Redesigning a minibinder for Streptomyces GrpE

The target is the GrpE protein from Streptomyces.

Target sequence: MPSTPPGAGTPTSASPTPTPPPLTAPVALEADALVELATAVWRLCNKVEAAEGTSAGVRRHLDAVVDALVESGVQTRSYDGTVFDPGLRMRVLAYQPMAGLERDEVVETVRPAVYLRGTPLALGEVIVGTPQEESDEAGGVAQ

Starting binder sequence: GVVSMRIRDIYRLDKESAFIRALAKIAREIDDSLDDEGFSDEELERFLKKFLRILKNFLEFELENRSNGRDDERIERFLRRLEDLLEED

This is the structural model for those sequences.
Amino acid sequence: MPSTPPGAGTPTSASPTPTPPPLTAPVALEADALVELATAVWRLCNKVEAAEGTSAGVRRHLDAVVDALVESGVQTRSYDGTVFDPGLRMRVLAYQPMAGLERDEVVETVRPAVYLRGTPLALGEVIVGTPQEESDEAGGVAQ
Amino acid sequence: GVVSMRIRDIYRLDKESAFIRALAKIAREIDDSLDDEGFSDEELERFLKKFLRILKNFLEFELENRSNGRDDERIERFLRRLEDLLEED
Repeated sequence: MPSTPPGAGTPTSASPTPTPPPLTAPVALEADALVELATAVWRLCNKVEAAEGTSAGVRRHLDAVVDALVESGVQTRSYDGTVFDPGLRMRVLAYQPMAGLERDEVVETVRPAVYLRGTPLALGEVIVGTPQEESDEAGGVAQ
Repeated sequence: GVVSMRIRDIYRLDKESAFIRALAKIAREIDDSLDDEGFSDEELERFLKKFLRILKNFLEFELENRSNGRDDERIERFLRRLEDLLEED
């Protein structure tokens, strides 16, 4: 009875991929730079977290950079490993069939969502894994 | 609402934008360097300190040039943290 679940394979992903709402002119001029700043810091955090043995000094200074963004109202959000819900406001770059999935799942956040004091400046950009159908060999007859 | 911006407000916004762009450039340079070659923790810490020095200057500008002092205590506390971090040997 699964005719079409919400988010069926046609363009039924979350809302159309909108650009962030326009801001006032002065804020709009710096929004791109702020998004690039937040994104670069997010990537740096990911790389440092993945590296074993990063010194305490690096971590302390990086934590201060992150805290400064947070204190200024800038937040980044990642979706890795979450169950994909079409109601989530994100930009899906690709759907990737994967064995072993029971539900649509975000398998990679390529760019984080970026907010300034609750106002979205950029949607997160993700790759969504989908449950894999039976193999194409079986699919030639099965349906 | 639509409110005329004062010349002082335009100046402040221009300077804030310049600080944000400078910080974004440094962050991108750090990120690119990590992609091309691993670099030592010493090099990474040095780049992070450069970032924090620019951030410190930005926050000092904010304290001097904001039209109200609403976040002054919070910013001053953070500036003290930055001073301590930048003085580490």

All structures and binding outcomes described here are computational predictions, and none comes from an experiment.

The first mutant is D41F+E45I+L85F. In the starting binder, D41 hydrogen-bonds to target S55 and touches V58, E45 lies against target G57 and H61, and L85 makes a backbone hydrogen bond with that histidine. This mutant's predicted binding is much weaker than that of the starting design. Binder F41 now meets target T54 and V58, I45 adds target V58, and F85 covers target R60, H61 and A64. Losing the hydrogen bonds may cost more than the added packing returns.

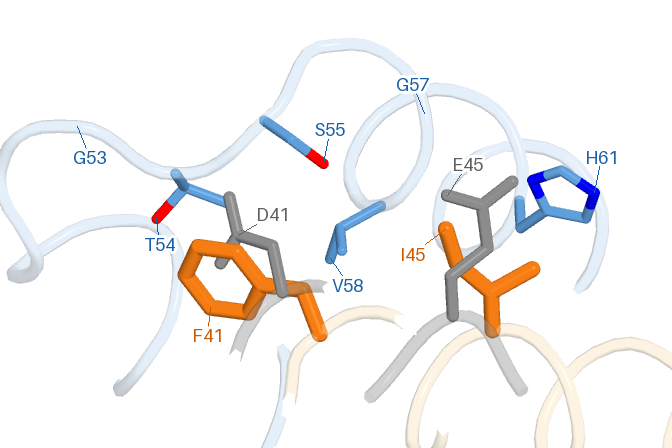
D41F and E45I, with old side chains in gray, new ones in orange, and target residues including S55, V58 and H61 in blue. In every panel, a dashed line is a polar contact in that particular model; only those that persist from model to model count as bonds in the text.

In A27G+L85I, the binder gives up an alanine that grazes target L37, A40 and V41, and the leucine beside target H61. Swapping in this pair is predicted to leave a weaker binder. The pose shifts, G27 grazes only target A40, and I85 touches target H61 without the hydrogen bond. Glycine is flexible and may destabilize the binder's first helix.

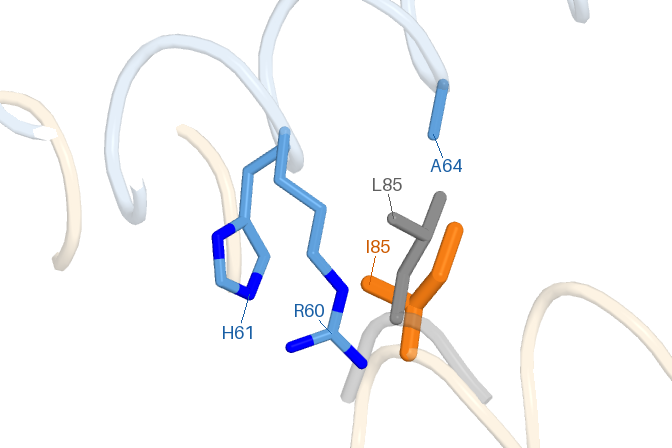
L85I near target R60, H61 and A64, with the old binder laid onto the new pose.

L48I+E88D alters binder L48, which nestles among target V58, H61 and L62, and binder E88, which forms a salt bridge with target R60. The predicted consequence is greatly weakened binding. D88 keeps the bridge, but I48 loses target V58. Isoleucine branches closer to the backbone than leucine, so it may fit this patch poorly despite being similarly hydrophobic.

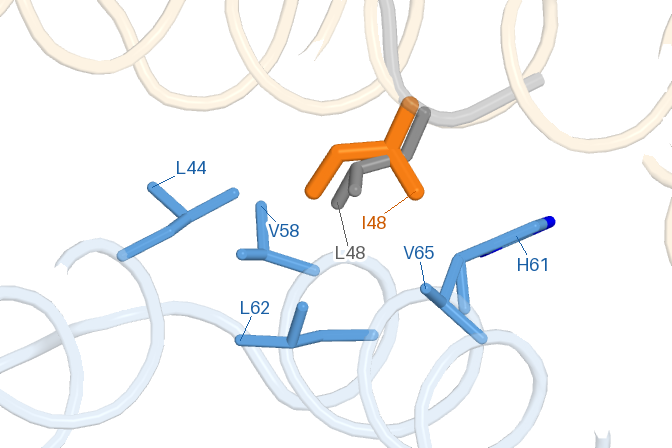
L48I among target V58, H61 and L62.

I30M+L52S replaces binder I30, which touches target L44, and binder L52, which rests on target H61, A64 and V65. Much weaker binding is computed for this pair. M30 still reaches target L44, whereas S52 only brushes target H61. The likely cause is that a small, polar serine leaves a hydrophobic surface uncovered.

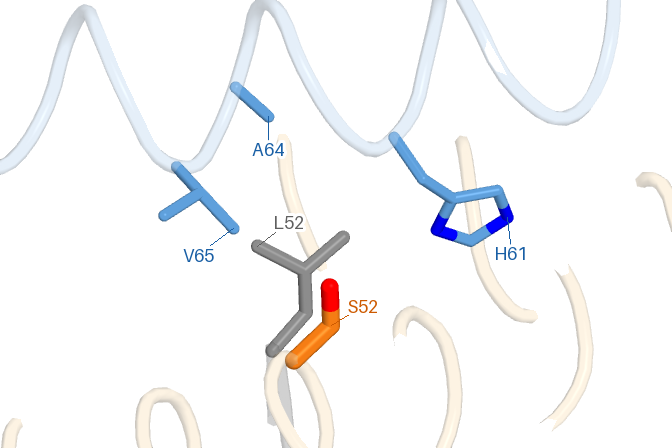
L52S opposite target H61, A64 and V65.

In I20H+R74N, the original binder I20 contacts target E30, A33 and L34, while R74 forms a salt bridge with target E71. The mutant's modelled binding is far weaker than that of the best design so far, still the starting sequence. It cannot be placed reliably on the target, so its contacts are unknown. A polar ring at a largely hydrophobic site and the loss of a charge pair could both contribute.

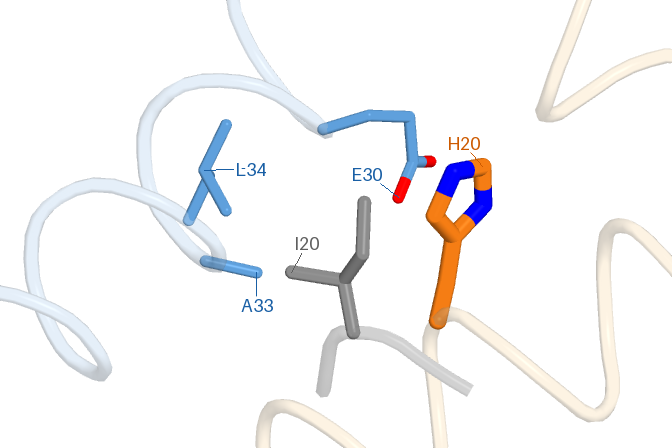
I20H near target E30, A33 and L34.

D35Q+L48F removes the binder charge that pairs with target K47 and enlarges the leucine facing target V58, H61 and L62. These swaps are expected to leave a much weaker binder. Again, no dependable bound arrangement emerges. Phenylalanine may be too bulky here, and neutral glutamine cannot form the salt bridge, but the two effects cannot be separated.

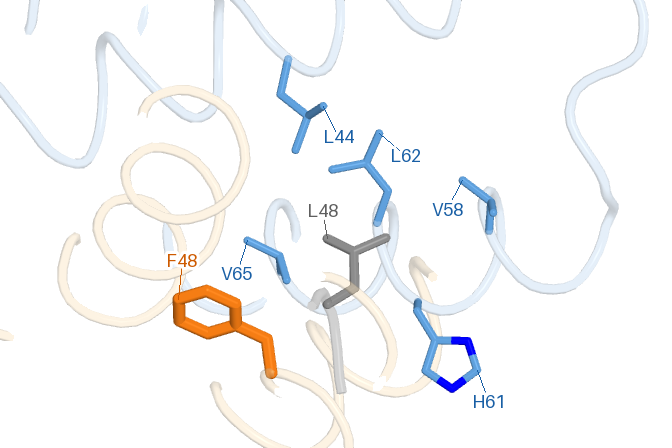
L48F near target V58, H61 and L62, with the mutant laid onto the earlier design's pose.

S17Y+L52S changes binder S17, in faint contact with target E30, and again the leucine over target H61, A64 and V65. The modelled consequence is sharply weakened binding. Y17 leans on target E30, but S52 only skims target H61 and V65. Two poor mutants now share L52S, which strengthens the inference that this position needs hydrophobic bulk.

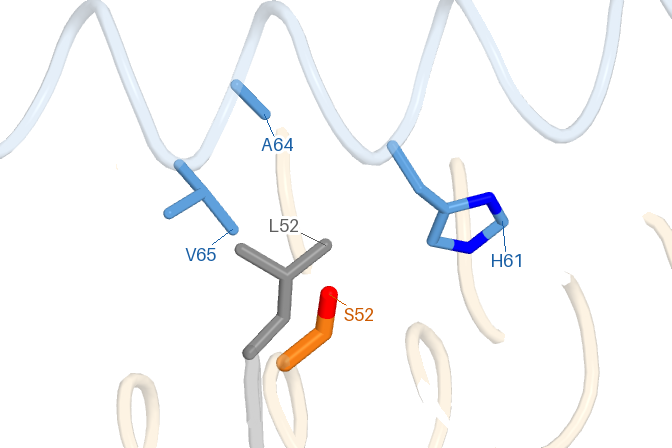
L52S beside target H61, A64 and V65.

L13H+L55F replaces binder leucines that touch target P26 and A68, respectively. Tighter binding is computed, and this mutant becomes the best design so far, with both changes carried forward. H13 only grazes target E30, and F55 stays on target A68. The larger ring may cover that small alanine more fully, but the contacts do not clearly explain the gain.

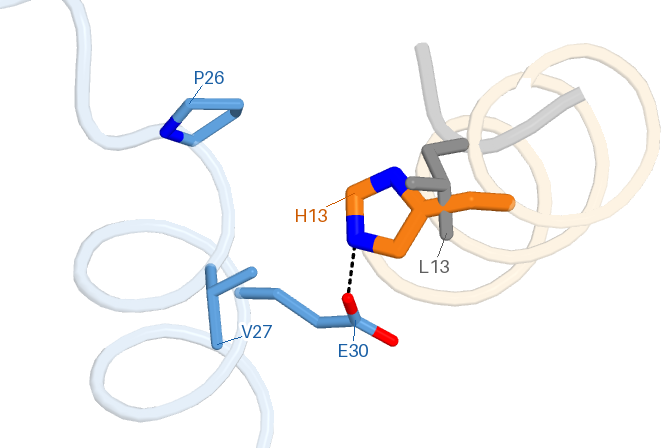
L13H near target P26, V27 and E30.

A27V+F51R alters binder A27, lightly touching target L37 and A40, and binder F51, which spans target L37 and V65. Predicted binding for this mutant is far weaker than for the best design so far. V27 reaches target L37, but the pose shifts and R51 finds no lasting contact. A charged arginine probably suits the phenylalanine's hydrophobic site badly, though crowding by valine could also matter.

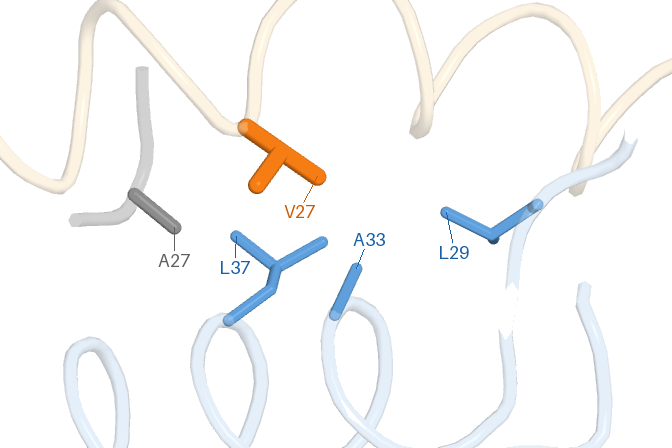
A27V near target A33 and L37, with the old binder laid onto the new pose.

F47M+F78V replaces two binder phenylalanines: F47 has no stable target contact, and F78 lies on target D67 and A68. Swapping them is predicted to leave a stronger binder, and both changes are kept. M47 also makes no stable contact, while V78 sits against target A68 and E71. A smaller side chain may let the third helix settle more comfortably, or methionine may improve the binder's internal packing.

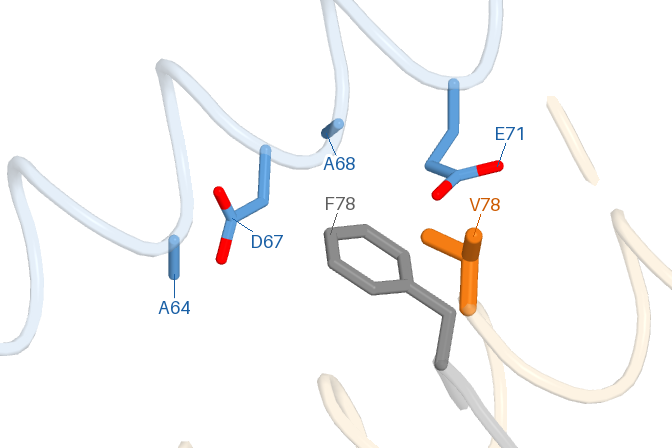
F78V beside target D67, A68 and E71.

D71L+L85F changes binder D71, the salt-bridge partner of target R117, and binder L85, now resting against target R60 and H61. The predicted consequence is roughly preserved binding, and neither change is kept. L71 touches target R117 without the charge pairing, and F85 extends to target A64. Added packing may offset lost polar interactions.

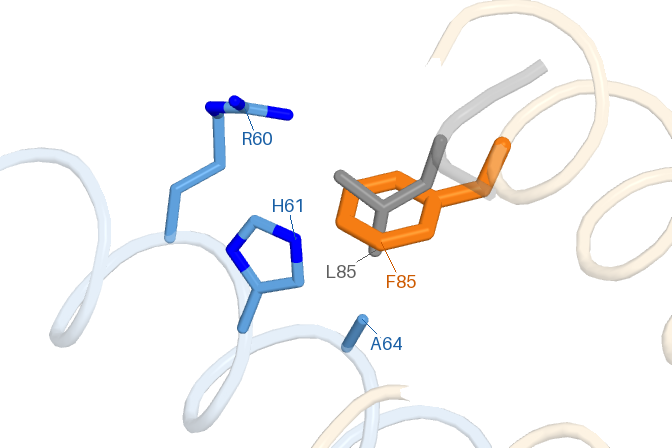
L85F against target R60, H61 and A64.

L34A+L48A shortens binder L34, which contacts target L44 and K47, and binder L48, which contacts target V58, H61 and L62. Far weaker binding is computed, and the bound position is too uncertain to assign contacts. Alanine probably leaves gaps where the leucines sat. Three different replacements of binder L48 have now fared badly, though always alongside another change.

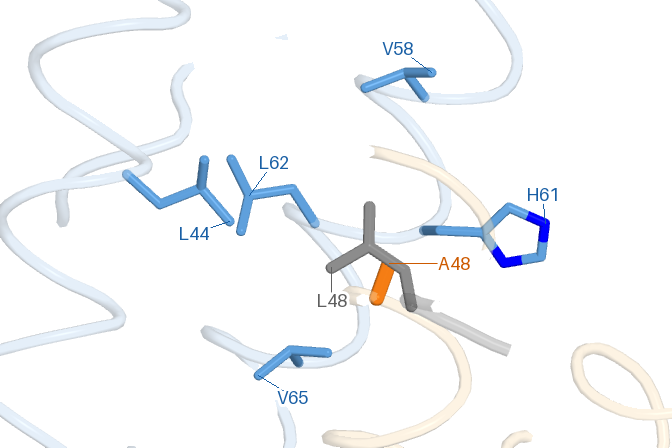
L48A opposite target V58, H61 and L62.

S4D+L85F pairs a change at binder S4, a loop residue with no persistent target contact, with the same replacement of the leucine on target R60 and H61. This mutant's predicted binding is about on par with the best design so far, which stays in place. D4 does not engage the target, and F85 again adds target A64. That extra contact seems to bring little by itself.

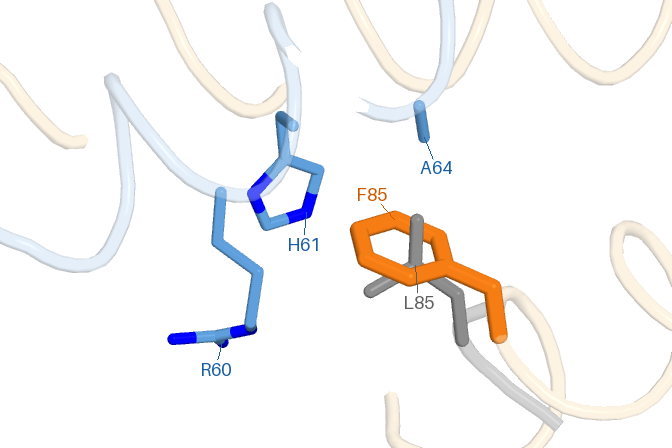
L85F alongside target R60, H61 and A64.

I20L+E45D alters binder I20, against target E30, A33 and L34, and binder E45, against target G57 and H61. The swaps are expected to leave a weaker binder. L20 makes only glancing contact with its patch, and D45 trades its packing for a hydrogen bond to target H61. Looser packing at either site could explain the loss: chemically similar residues need not fill the same space.

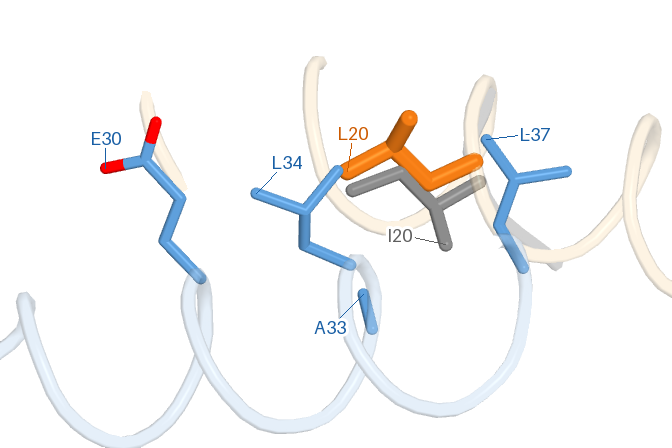
I20L near target E30, A33, L34 and L37, with the old binder laid onto the new pose.

S17A+I20F+L85F changes the binder serine grazing target E30, the isoleucine on target E30, A33 and L34, and the leucine on target R60 and H61. The predicted consequence is strengthened binding, and all three changes are carried forward. A17 settles against target E30, F20 keeps the isoleucine's contacts and adds target L37, and F85 adds target A64. Since L85F appeared in two neutral mutants, fuller packing along the first helix is the likelier source of the gain, though no change is tested alone.

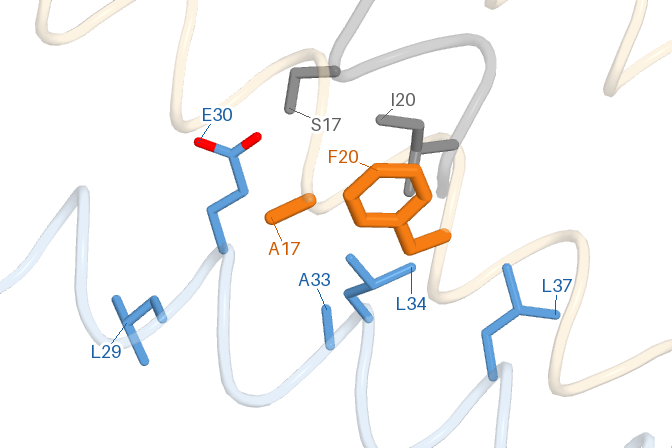
I20F and S17A beside target E30, A33, L34 and L37.

I10Y+L34F+R81K changes binder I10 on target P26, binder L34 on target K47, and binder R81, which forms a salt bridge with target E71. Essentially unaltered binding is computed, so the changes are not kept. Y10 and K81 retain those partners, and F34 adds target V48 and A51. Elsewhere, binder E88 loses its bridge to target R60 and binder A17 leaves target E30, perhaps cancelling the gain.

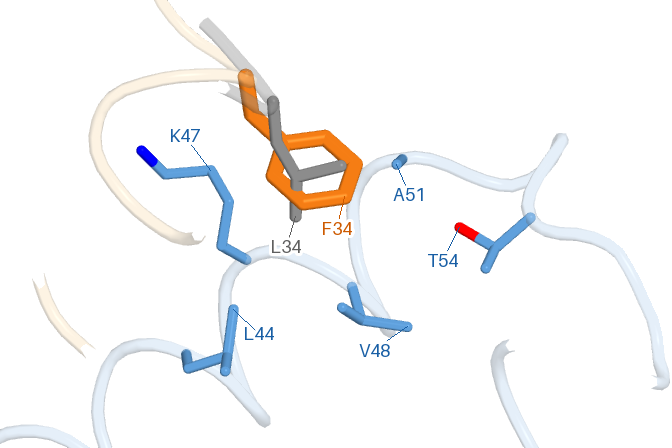
Binder L34F near target K47, V48 and A51.

The best design overall carries L13H+S17A+I20F+F47M+L55F+F78V+L85F. It is predicted to bind far better than the starting design, and its interface is modelled with confidence.

Final binder sequence: GVVSMRIRDIYRHDKEAAFFRALAKIAREIDDSLDDEGFSDEELERMLKKFLRIFKNFLEFELENRSNGRDDERIERVLRRLEDFLEED

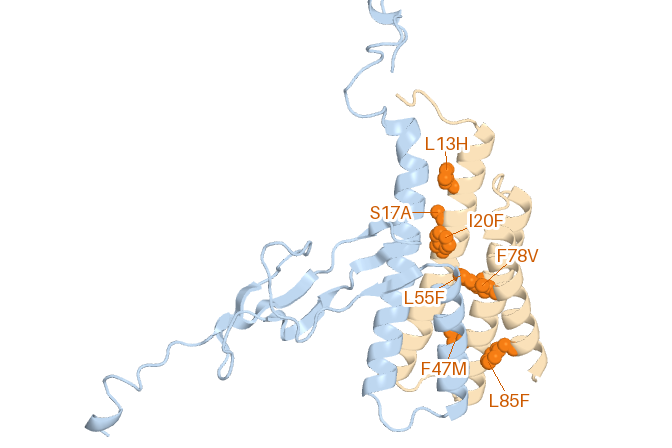
The whole final complex, with the target in pale blue, the binder in pale orange, and side chains that differ from the start as orange spheres.

For this target, the predictions favor closely fitted hydrophobic side chains along its helices. On the binder's second helix, that means L48 against target H61 and L62, F51 against target L37, V41 and V65, and L52 against target A64 and V65. The favored combinations also place phenylalanine at binder position 20, across target E30, A33, L34 and L37, and at 55, over target A68 and L69. Bigger is not always preferred, since they use alanine at binder position 17 and valine at 78, while 85 accepts leucine or phenylalanine.

Around this core, the favored design keeps complementary charges: binder D31 and D35 with target K47, binder E88 with target R60, and binder R81, where lysine also seems tolerated, with target E71. Because every mutant combines changes, single-position rules remain inferences. Within that limit, the predictions argue against reshaping binder L48, putting polar or charged residues at binder positions 20, 51 or 52, introducing glycine into the first helix, and assuming that leucine and isoleucine are interchangeable.